A glycine in a surface loop is the most distinctive residue of this site on a bacterial CYTH domain-containing protein. Lacking a side chain, it leaves its backbone open to a partner, and beside it lie leucines bordered by charged and polar residues. The binder is a helical minibinder of 63 residues. All structures and binding effects described here come from computation, not from measurement.

Target sequence: MSNIEYEAKIYDVIPADIVAKLARLGAKEIGSYNFRRYVFDTIPATPNRWVRLRSDGQHATLTVKEITAEAIDGTHEWEVEVSDLETTLEILAKIGIKPRGYQENKRQEYNLGGVQVVIDYWPKLKPYIEIEGNSAKEVINTAKLLGYAEDDLTTKNTTELYQDIGIDIEKMLELTFNSVVEDRMFT

Starting binder sequence: GLTEEETKEELDEAFEVQKDRPPEEFLSNASEVLKGMVKANGYPPEKFDEFLEIMKEKYAAKQ

In silico complex, binder last:
Amino acid sequence: MSNIEYEAKIYDVIPADIVAKLARLGAKEIGSYNFRRYVFDTIPATPNRWVRLRSDGQHATLTVKEITAEAIDGTHEWEVEVSDLETTLEILAKIGIKPRGYQENKRQEYNLGGVQVVIDYWPKLKPYIEIEGNSAKEVINTAKLLGYAEDDLTTKNTTELYQDIGIDIEKMLELTFNSVVEDRMFT
Amino acid sequence: GLTEEETKEELDEAFEVQKDRPPEEFLSNASEVLKGMVKANGYPPEKFDEFLEIMKEKYAAKQ
């Protein structure tokens, strides 16, 4: 990936139509990913530090993020690859760290002549594509190649897409394709 | 499959995506896309060279 990336989304697409168009245009299929992530508080819980255990279906990572006033970027990260998601979850549970949230999403990734195009699936959201290129022109022109106009592009992130449909993802104990469970403090 | 005219229209559009890339990246990306397009649309392998020359001519003319 380059040091400077331009990205935009096109919300509410028909994935079968996108897949067919990408195939006809000679896009290279890079992979399909089933992301799963557990989010944990620390002990004691603090607002500036949290734990994530995430898998893309093939590789899993365990990450601690910490926001500090002294960091240039304001965030420090300690991250390792782990060989097994479920075993790591059990290890954390045995030392008293249980998840406070669990989320899924799916991604189909393509490379269309050096431009990344992904189809993203999130529970309760319509499918969308994301285009990442080396310039805004590349992103816009790729959208046009896929049959979309510049006005179809949005820079909203996934949290903002959820907000548009009335869902605050930080209030969800579980956000999966089969189950959506709010934190009981809100019901 | 695409007709040959539809393929040439898509070559124009694909060129617009790639046109500002450095020459080495343009050539690599165009070659990769064209290999996929020739296969996906059932063209004989000889069409790869023909379509690649079209892309190279567009790139040279843009300069």

That glycine is the target's Gly113, and its backbone forms hydrogen bonds with Gln18 and Asn29 of the starting binder. The binder's first two helices and the loop between them supply most of the interface.

Round 1 changes Glu13 to Asp and Arg21 to Leu in the binder. Glu13, in the first helix, rests against target Leu145. Arg21, in the loop, forms a salt bridge with target Glu138, hydrogen-bonds to the Gly114 backbone and touches Asn134. Predicted affinity decreases relative to the start. No reliable pose emerges, so loss of the arginine's polar contacts is only a possible cause.

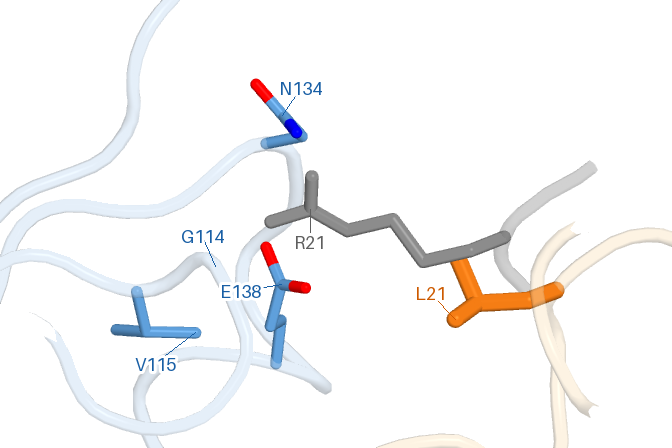
Arg21 to Leu, with the old side chain in gray, the new one in orange and target Gly114, Asn134 and Glu138 in blue. These views use one predicted model apiece and draw its polar contacts as dashes; the text follows the consensus of the predictions, so the two can differ.

Round 2, again from the start, changes Glu10 to Arg and Arg21 to Phe. Glu10, in the first helix, pairs with target Lys21 and Arg24 and touches Leu25, while binder Arg21 pairs with target Glu138. The combination is predicted to be damaging. The binder cannot be placed with confidence, but charge repulsion at position 10 and lost salt bridges could both contribute.

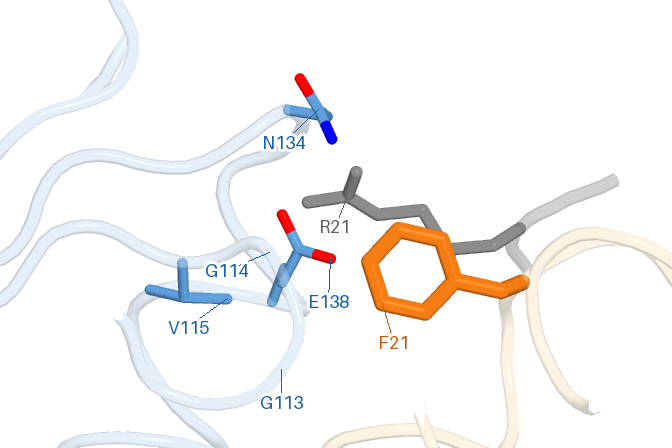
Arg21 to Phe beside target Gly114, Asn134 and Glu138.

Round 3 changes Leu2 to Trp and Val33 to Tyr. Leu2, near the binder's amino terminus, touches target Arg24, and Val33, in the second helix, meets target Leu112. Predicted affinity decreases. The pose is uncertain, though either ring may be too bulky for its position.

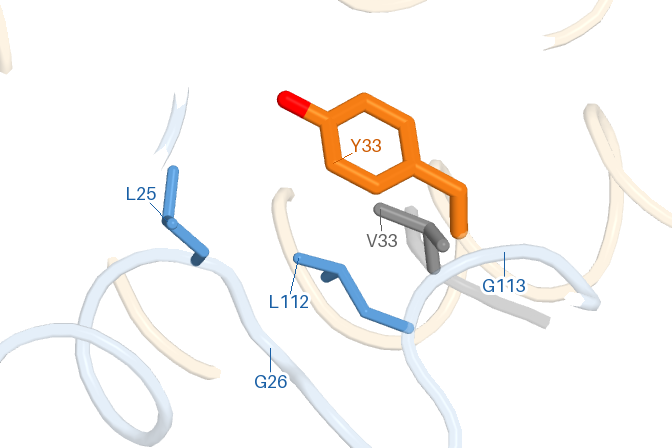
Val33 to Tyr among target Leu25, Gly26, Leu112 and Gly113.

In round 4, Ala14 to Lys accompanies Glu32 to Thr. Ala14, in the first helix, grazes target Leu145, and Glu32, in the second, forms a salt bridge with target Lys28. The pair is predicted to be damaging. No dependable pose results; a charge placed near a leucine and the removal of an ion pair are both plausible costs.

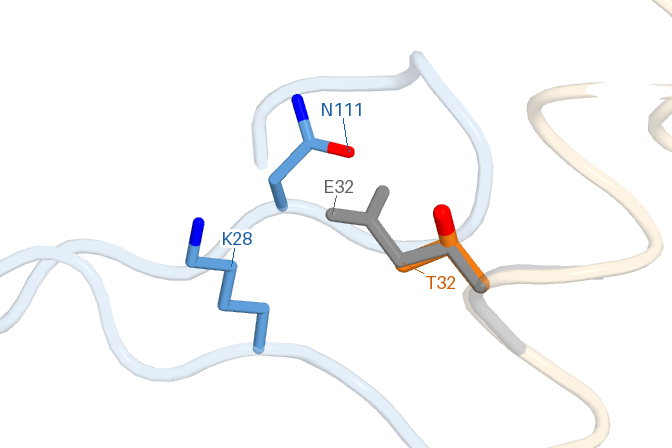
Glu32 to Thr near target Lys28 and Asn111, with the variant laid onto the earlier design's pose.

Round 5 changes Arg21 to Gln, opposite target Gly114, Asn134 and Glu138, and Val33 to Leu, opposite target Leu112. Against the starting design, predicted affinity decreases. Glutamine cannot supply arginine's charge, but with the pose unresolved neither change can be singled out.

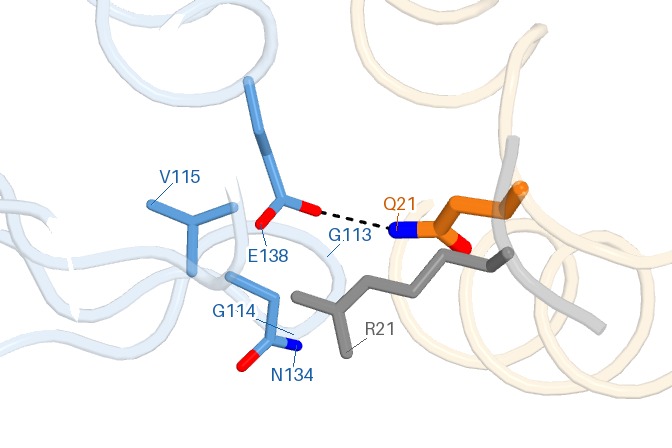
Arg21 to Gln beside target Gly114, Asn134 and Glu138.

Round 6 changes Glu10 to Ile and Ala14 to Leu, one helical turn apart. Glu10 lies on target Leu25 while pairing with Lys21 and Arg24, and Ala14 just reaches target Leu145. Predicted affinity increases greatly, making this the best design so far. Ile10 keeps the Leu25 contact without the salt bridges, Leu14 lightly brushes both target leucines, and binder Val33 trades target Leu112 for Gly26. A nonpolar helix face probably suits these leucines better, although the share of each change is unknown. Both are carried forward.

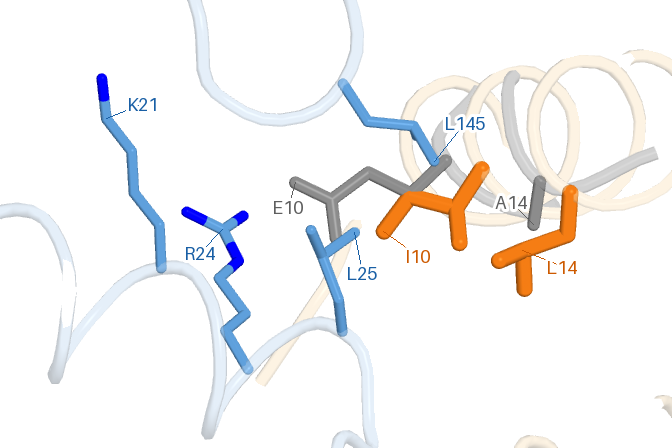
Glu10 to Ile and Ala14 to Leu facing target Lys21, Arg24, Leu25 and Leu145.

Round 7 changes Val17 to Asn, where the first helix lies against target Asn141. The change is predicted to be damaging. Asn17 hydrogen-bonds to target Asn141 and Thr142, but binder Arg21 loses its contacts with target Gly114 and Asn134. The new bonds may not repay those losses and the cost of taking an amide out of water.

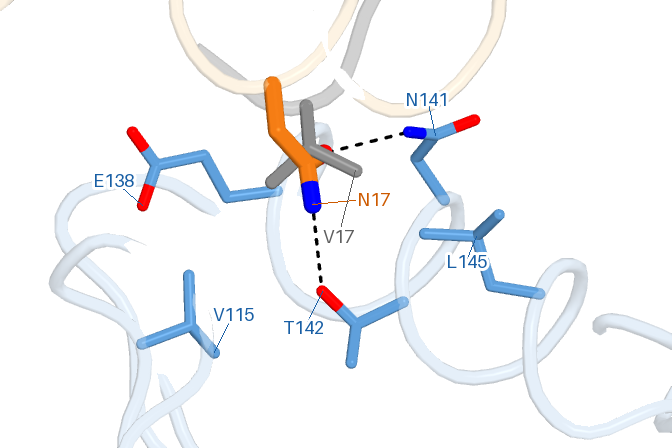
Val17 to Asn near target Glu138, Asn141 and Thr142.

Round 8 changes Val33 to Ile, enlarging a side chain that now sits against target Gly26 and Gly113. Predicted affinity decreases. Ile33 meets target Leu112 and Gly113, and binder Val17 gains contact with target Leu145. These contacts do not readily explain the decline.

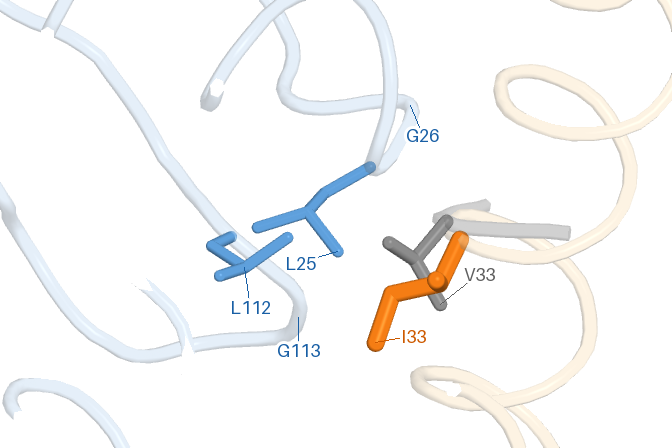
Val33 to Ile among target Leu25, Gly26, Leu112 and Gly113.

Round 9 combines Glu13 to Pro with Asn29 to Tyr. Glu13 touches target Leu145, and Asn29, in the second helix, hydrogen-bonds to the target's Gly113 backbone. Together they are predicted to be severely damaging. Pro13 still touches Leu145, while Tyr29 lies on target Gly113 and Gly114 without the hydrogen bond, and binder Arg21 lets go of Gly114 and Asn134. Proline may strain the helix, and tyrosine may crowd the target loop.

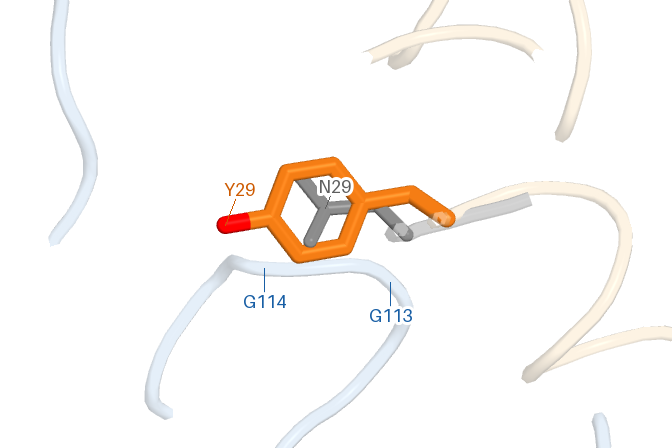
Asn29 to Tyr against target Gly113 and Gly114.

Round 10 changes Val33 to His, at the contact with target Gly26 and Gly113. Predicted affinity decreases sharply. His33 touches target Leu112 and hydrogen-bonds to the backbones of Leu25 and Gly113, but binder Asn29 loses its own bond to Gly113. As with isoleucine, the position seems to accept a larger side chain poorly, and burying a polar ring may add to the cost.

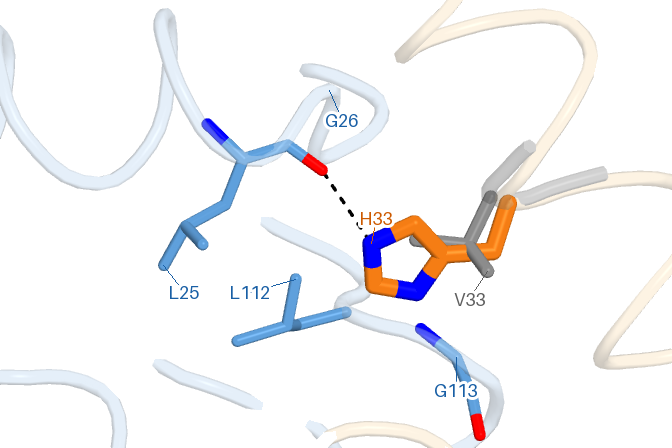
Val33 to His among target Leu25, Gly26, Leu112 and Gly113.

Round 11 changes Glu13 to Leu, where the glutamate leans on target Leu145. This is predicted to be advantageous, and the variant becomes the best design so far. Leu13 lies against target Lys144 as well as Leu145. Elsewhere, binder Glu16 settles against target Asn141, Val33 returns to target Leu112, and Lys19 nears the like charge of target Lys137; binder Arg21 and Met37 lose touch with target Asn134 and Leu25, respectively. Leucine probably extends the nonpolar face while supporting the helix, a combination that neither aspartate nor proline offers.

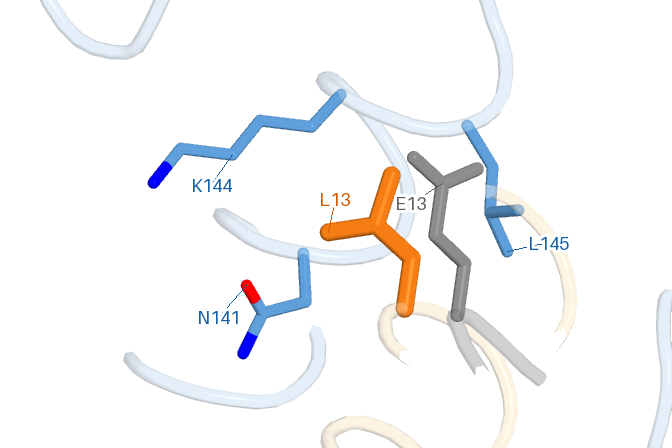
Glu13 to Leu beside target Asn141, Lys144 and Leu145.

Round 12 builds on that design with Ile10 to Met, opposite target Leu25. A decrease in predicted affinity follows. Met10 touches the same leucine, so the contacts offer no explanation, though a more flexible chain may cost more to hold in place.

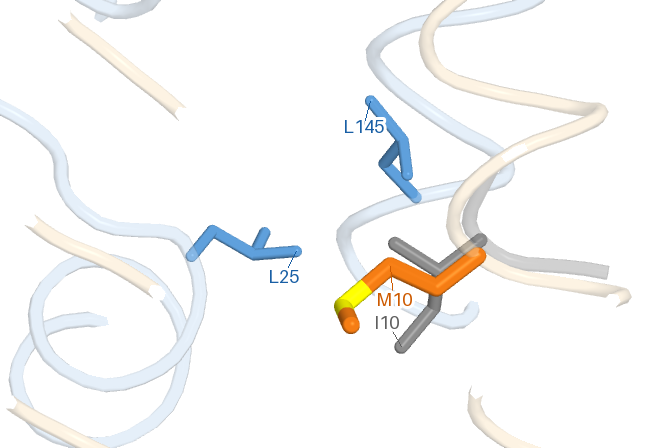
Ile10 to Met near target Leu25 and Leu145.

Round 13 changes Leu14 to Met and Arg21 to His. Leu14 skims target Leu145, while Arg21 holds the target's Gly114 backbone and Glu138. The pair is predicted to be strongly damaging. Met14 makes fuller contact with target Leu25 and Leu145, but His21 keeps only a hydrogen bond to Glu138. The loss of arginine's reach and charge may outweigh the added packing.

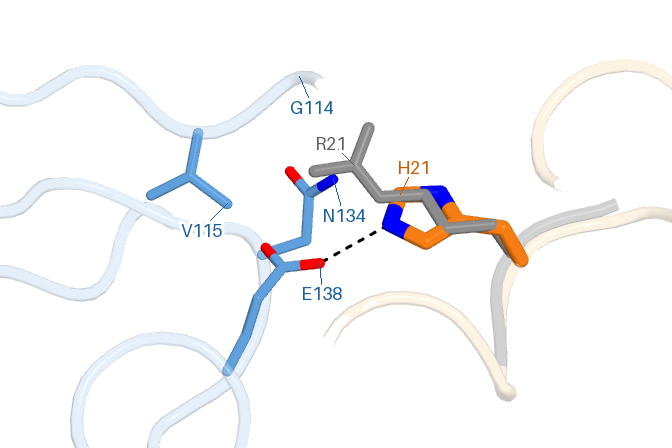
Arg21 to His beside target Gly114, Asn134 and Glu138.

Round 14 changes Gln18 to Met and Lys62 to Tyr. Gln18, in the first helix, hydrogen-bonds to the target's Gly113 backbone, and Lys62, in the third, has no lasting partner on the target. The changes are predicted to be tolerated, with about the same affinity, and are not kept. Met18 rests on Gly113 and Tyr62 grazes target Lys137. Among other shifts, binder Asn29 loses its bond to Gly113 while binder Glu16 gains a backbone hydrogen bond to target Asn141, so gains and losses may cancel.

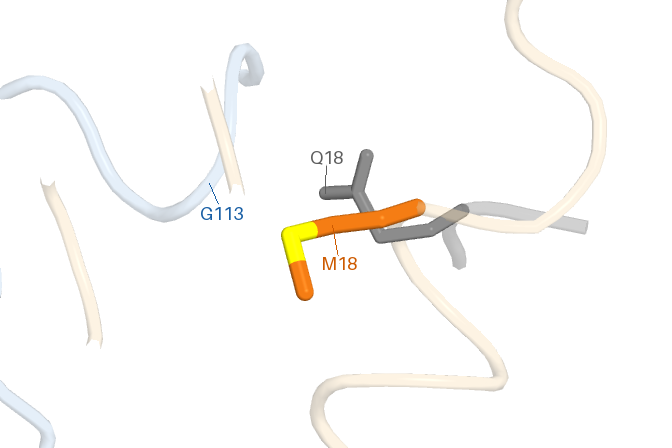
Gln18 to Met next to target Gly113.

Round 15 pairs Val17 to Leu with Arg21 to Ala. Val17 sits against target Glu138 and Asn141, and Arg21 links target Gly114 and Glu138. Predicted affinity decreases steeply. The pose shifts, taking Leu17 to target Leu112, leaving Ala21 without a stable partner and separating binder Ile10 from target Leu25. Either the missing arginine or the added bulk at position 17 could displace the helix.

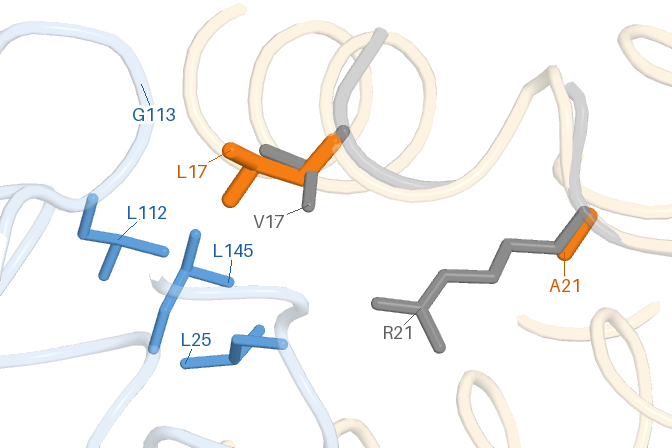
Val17 to Leu and Arg21 to Ala with target Leu25, Leu112, Gly113 and Leu145, the old binder laid onto the new pose.

Round 16 changes Gln18 to Tyr and Arg21 to Ala, replacing side chains that bond to the target backbone at Gly113 and Gly114, respectively. The result is predicted to be highly damaging. No trustworthy pose is found. The outcome fits a need for arginine and its salt bridge to target Glu138, though the tyrosine may also interfere.

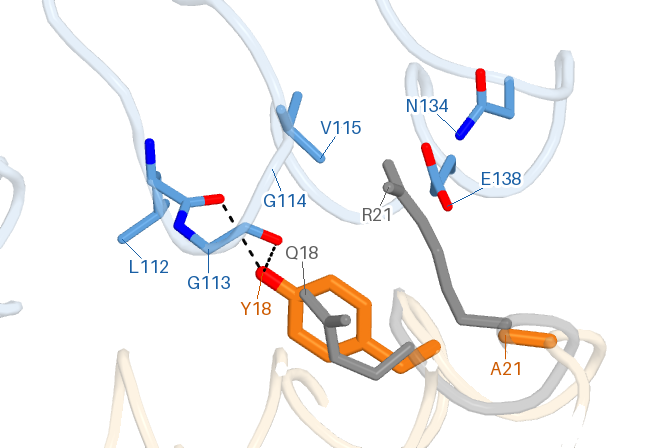
Gln18 to Tyr and Arg21 to Ala near target Gly113, Gly114 and Glu138.

Round 17 changes Glu16 to Arg, reversing the charge of a first-helix residue that touches target Asn141. Predicted affinity decreases greatly. The binder adopts a different pose, in which Arg16 forms a salt bridge with target Glu138 and hydrogen-bonds to the Gly113 backbone. The new arginine may compete for the region that binder Arg21 otherwise occupies.

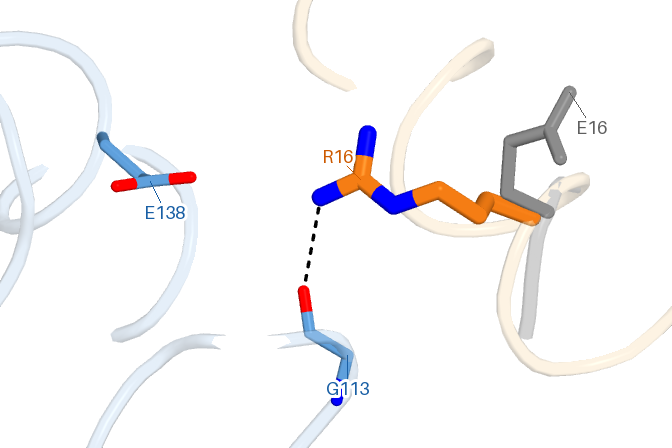
Glu16 to Arg with target Gly113 and Glu138, the old binder laid onto the new pose.

The best design overall comes from round 11 and carries Glu10 to Ile, Glu13 to Leu and Ala14 to Leu. Its predicted affinity is far above that of the start, and its interface is modelled with confidence.

Final binder sequence: GLTEEETKEILDLLFEVQKDRPPEEFLSNASEVLKGMVKANGYPPEKFDEFLEIMKEKYAAKQ

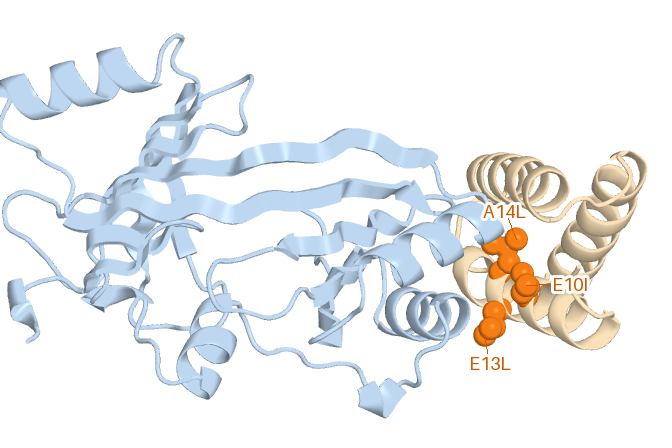
The whole final complex, with the target in pale blue, the binder in pale orange and the side chains that differ from the start as orange spheres.

Against this target, the predictions favor a nonpolar helix face opposite Leu25 and Leu145. On the binder, that means isoleucine over methionine at position 10, leucine at 13, and leucine at 14, whose benefit is seen only together with Ile10. They also favor compact valines at binder positions 17 and 33. Around the target's glycine loop they favor binder Arg21, reaching target Gly114 and Glu138, and binder Asn29, bonded to target Gly113, although neither is ever changed alone. Position 18 appears to accept glutamine or methionine.

The predictions disfavor extra bulk at binder position 33, arginine at 16, and proline at 13 combined with tyrosine at 29. They also disfavor polar replacements for the valines at 17 and 33, where new hydrogen bonds come with the loss of existing ones to the target's glycine loop.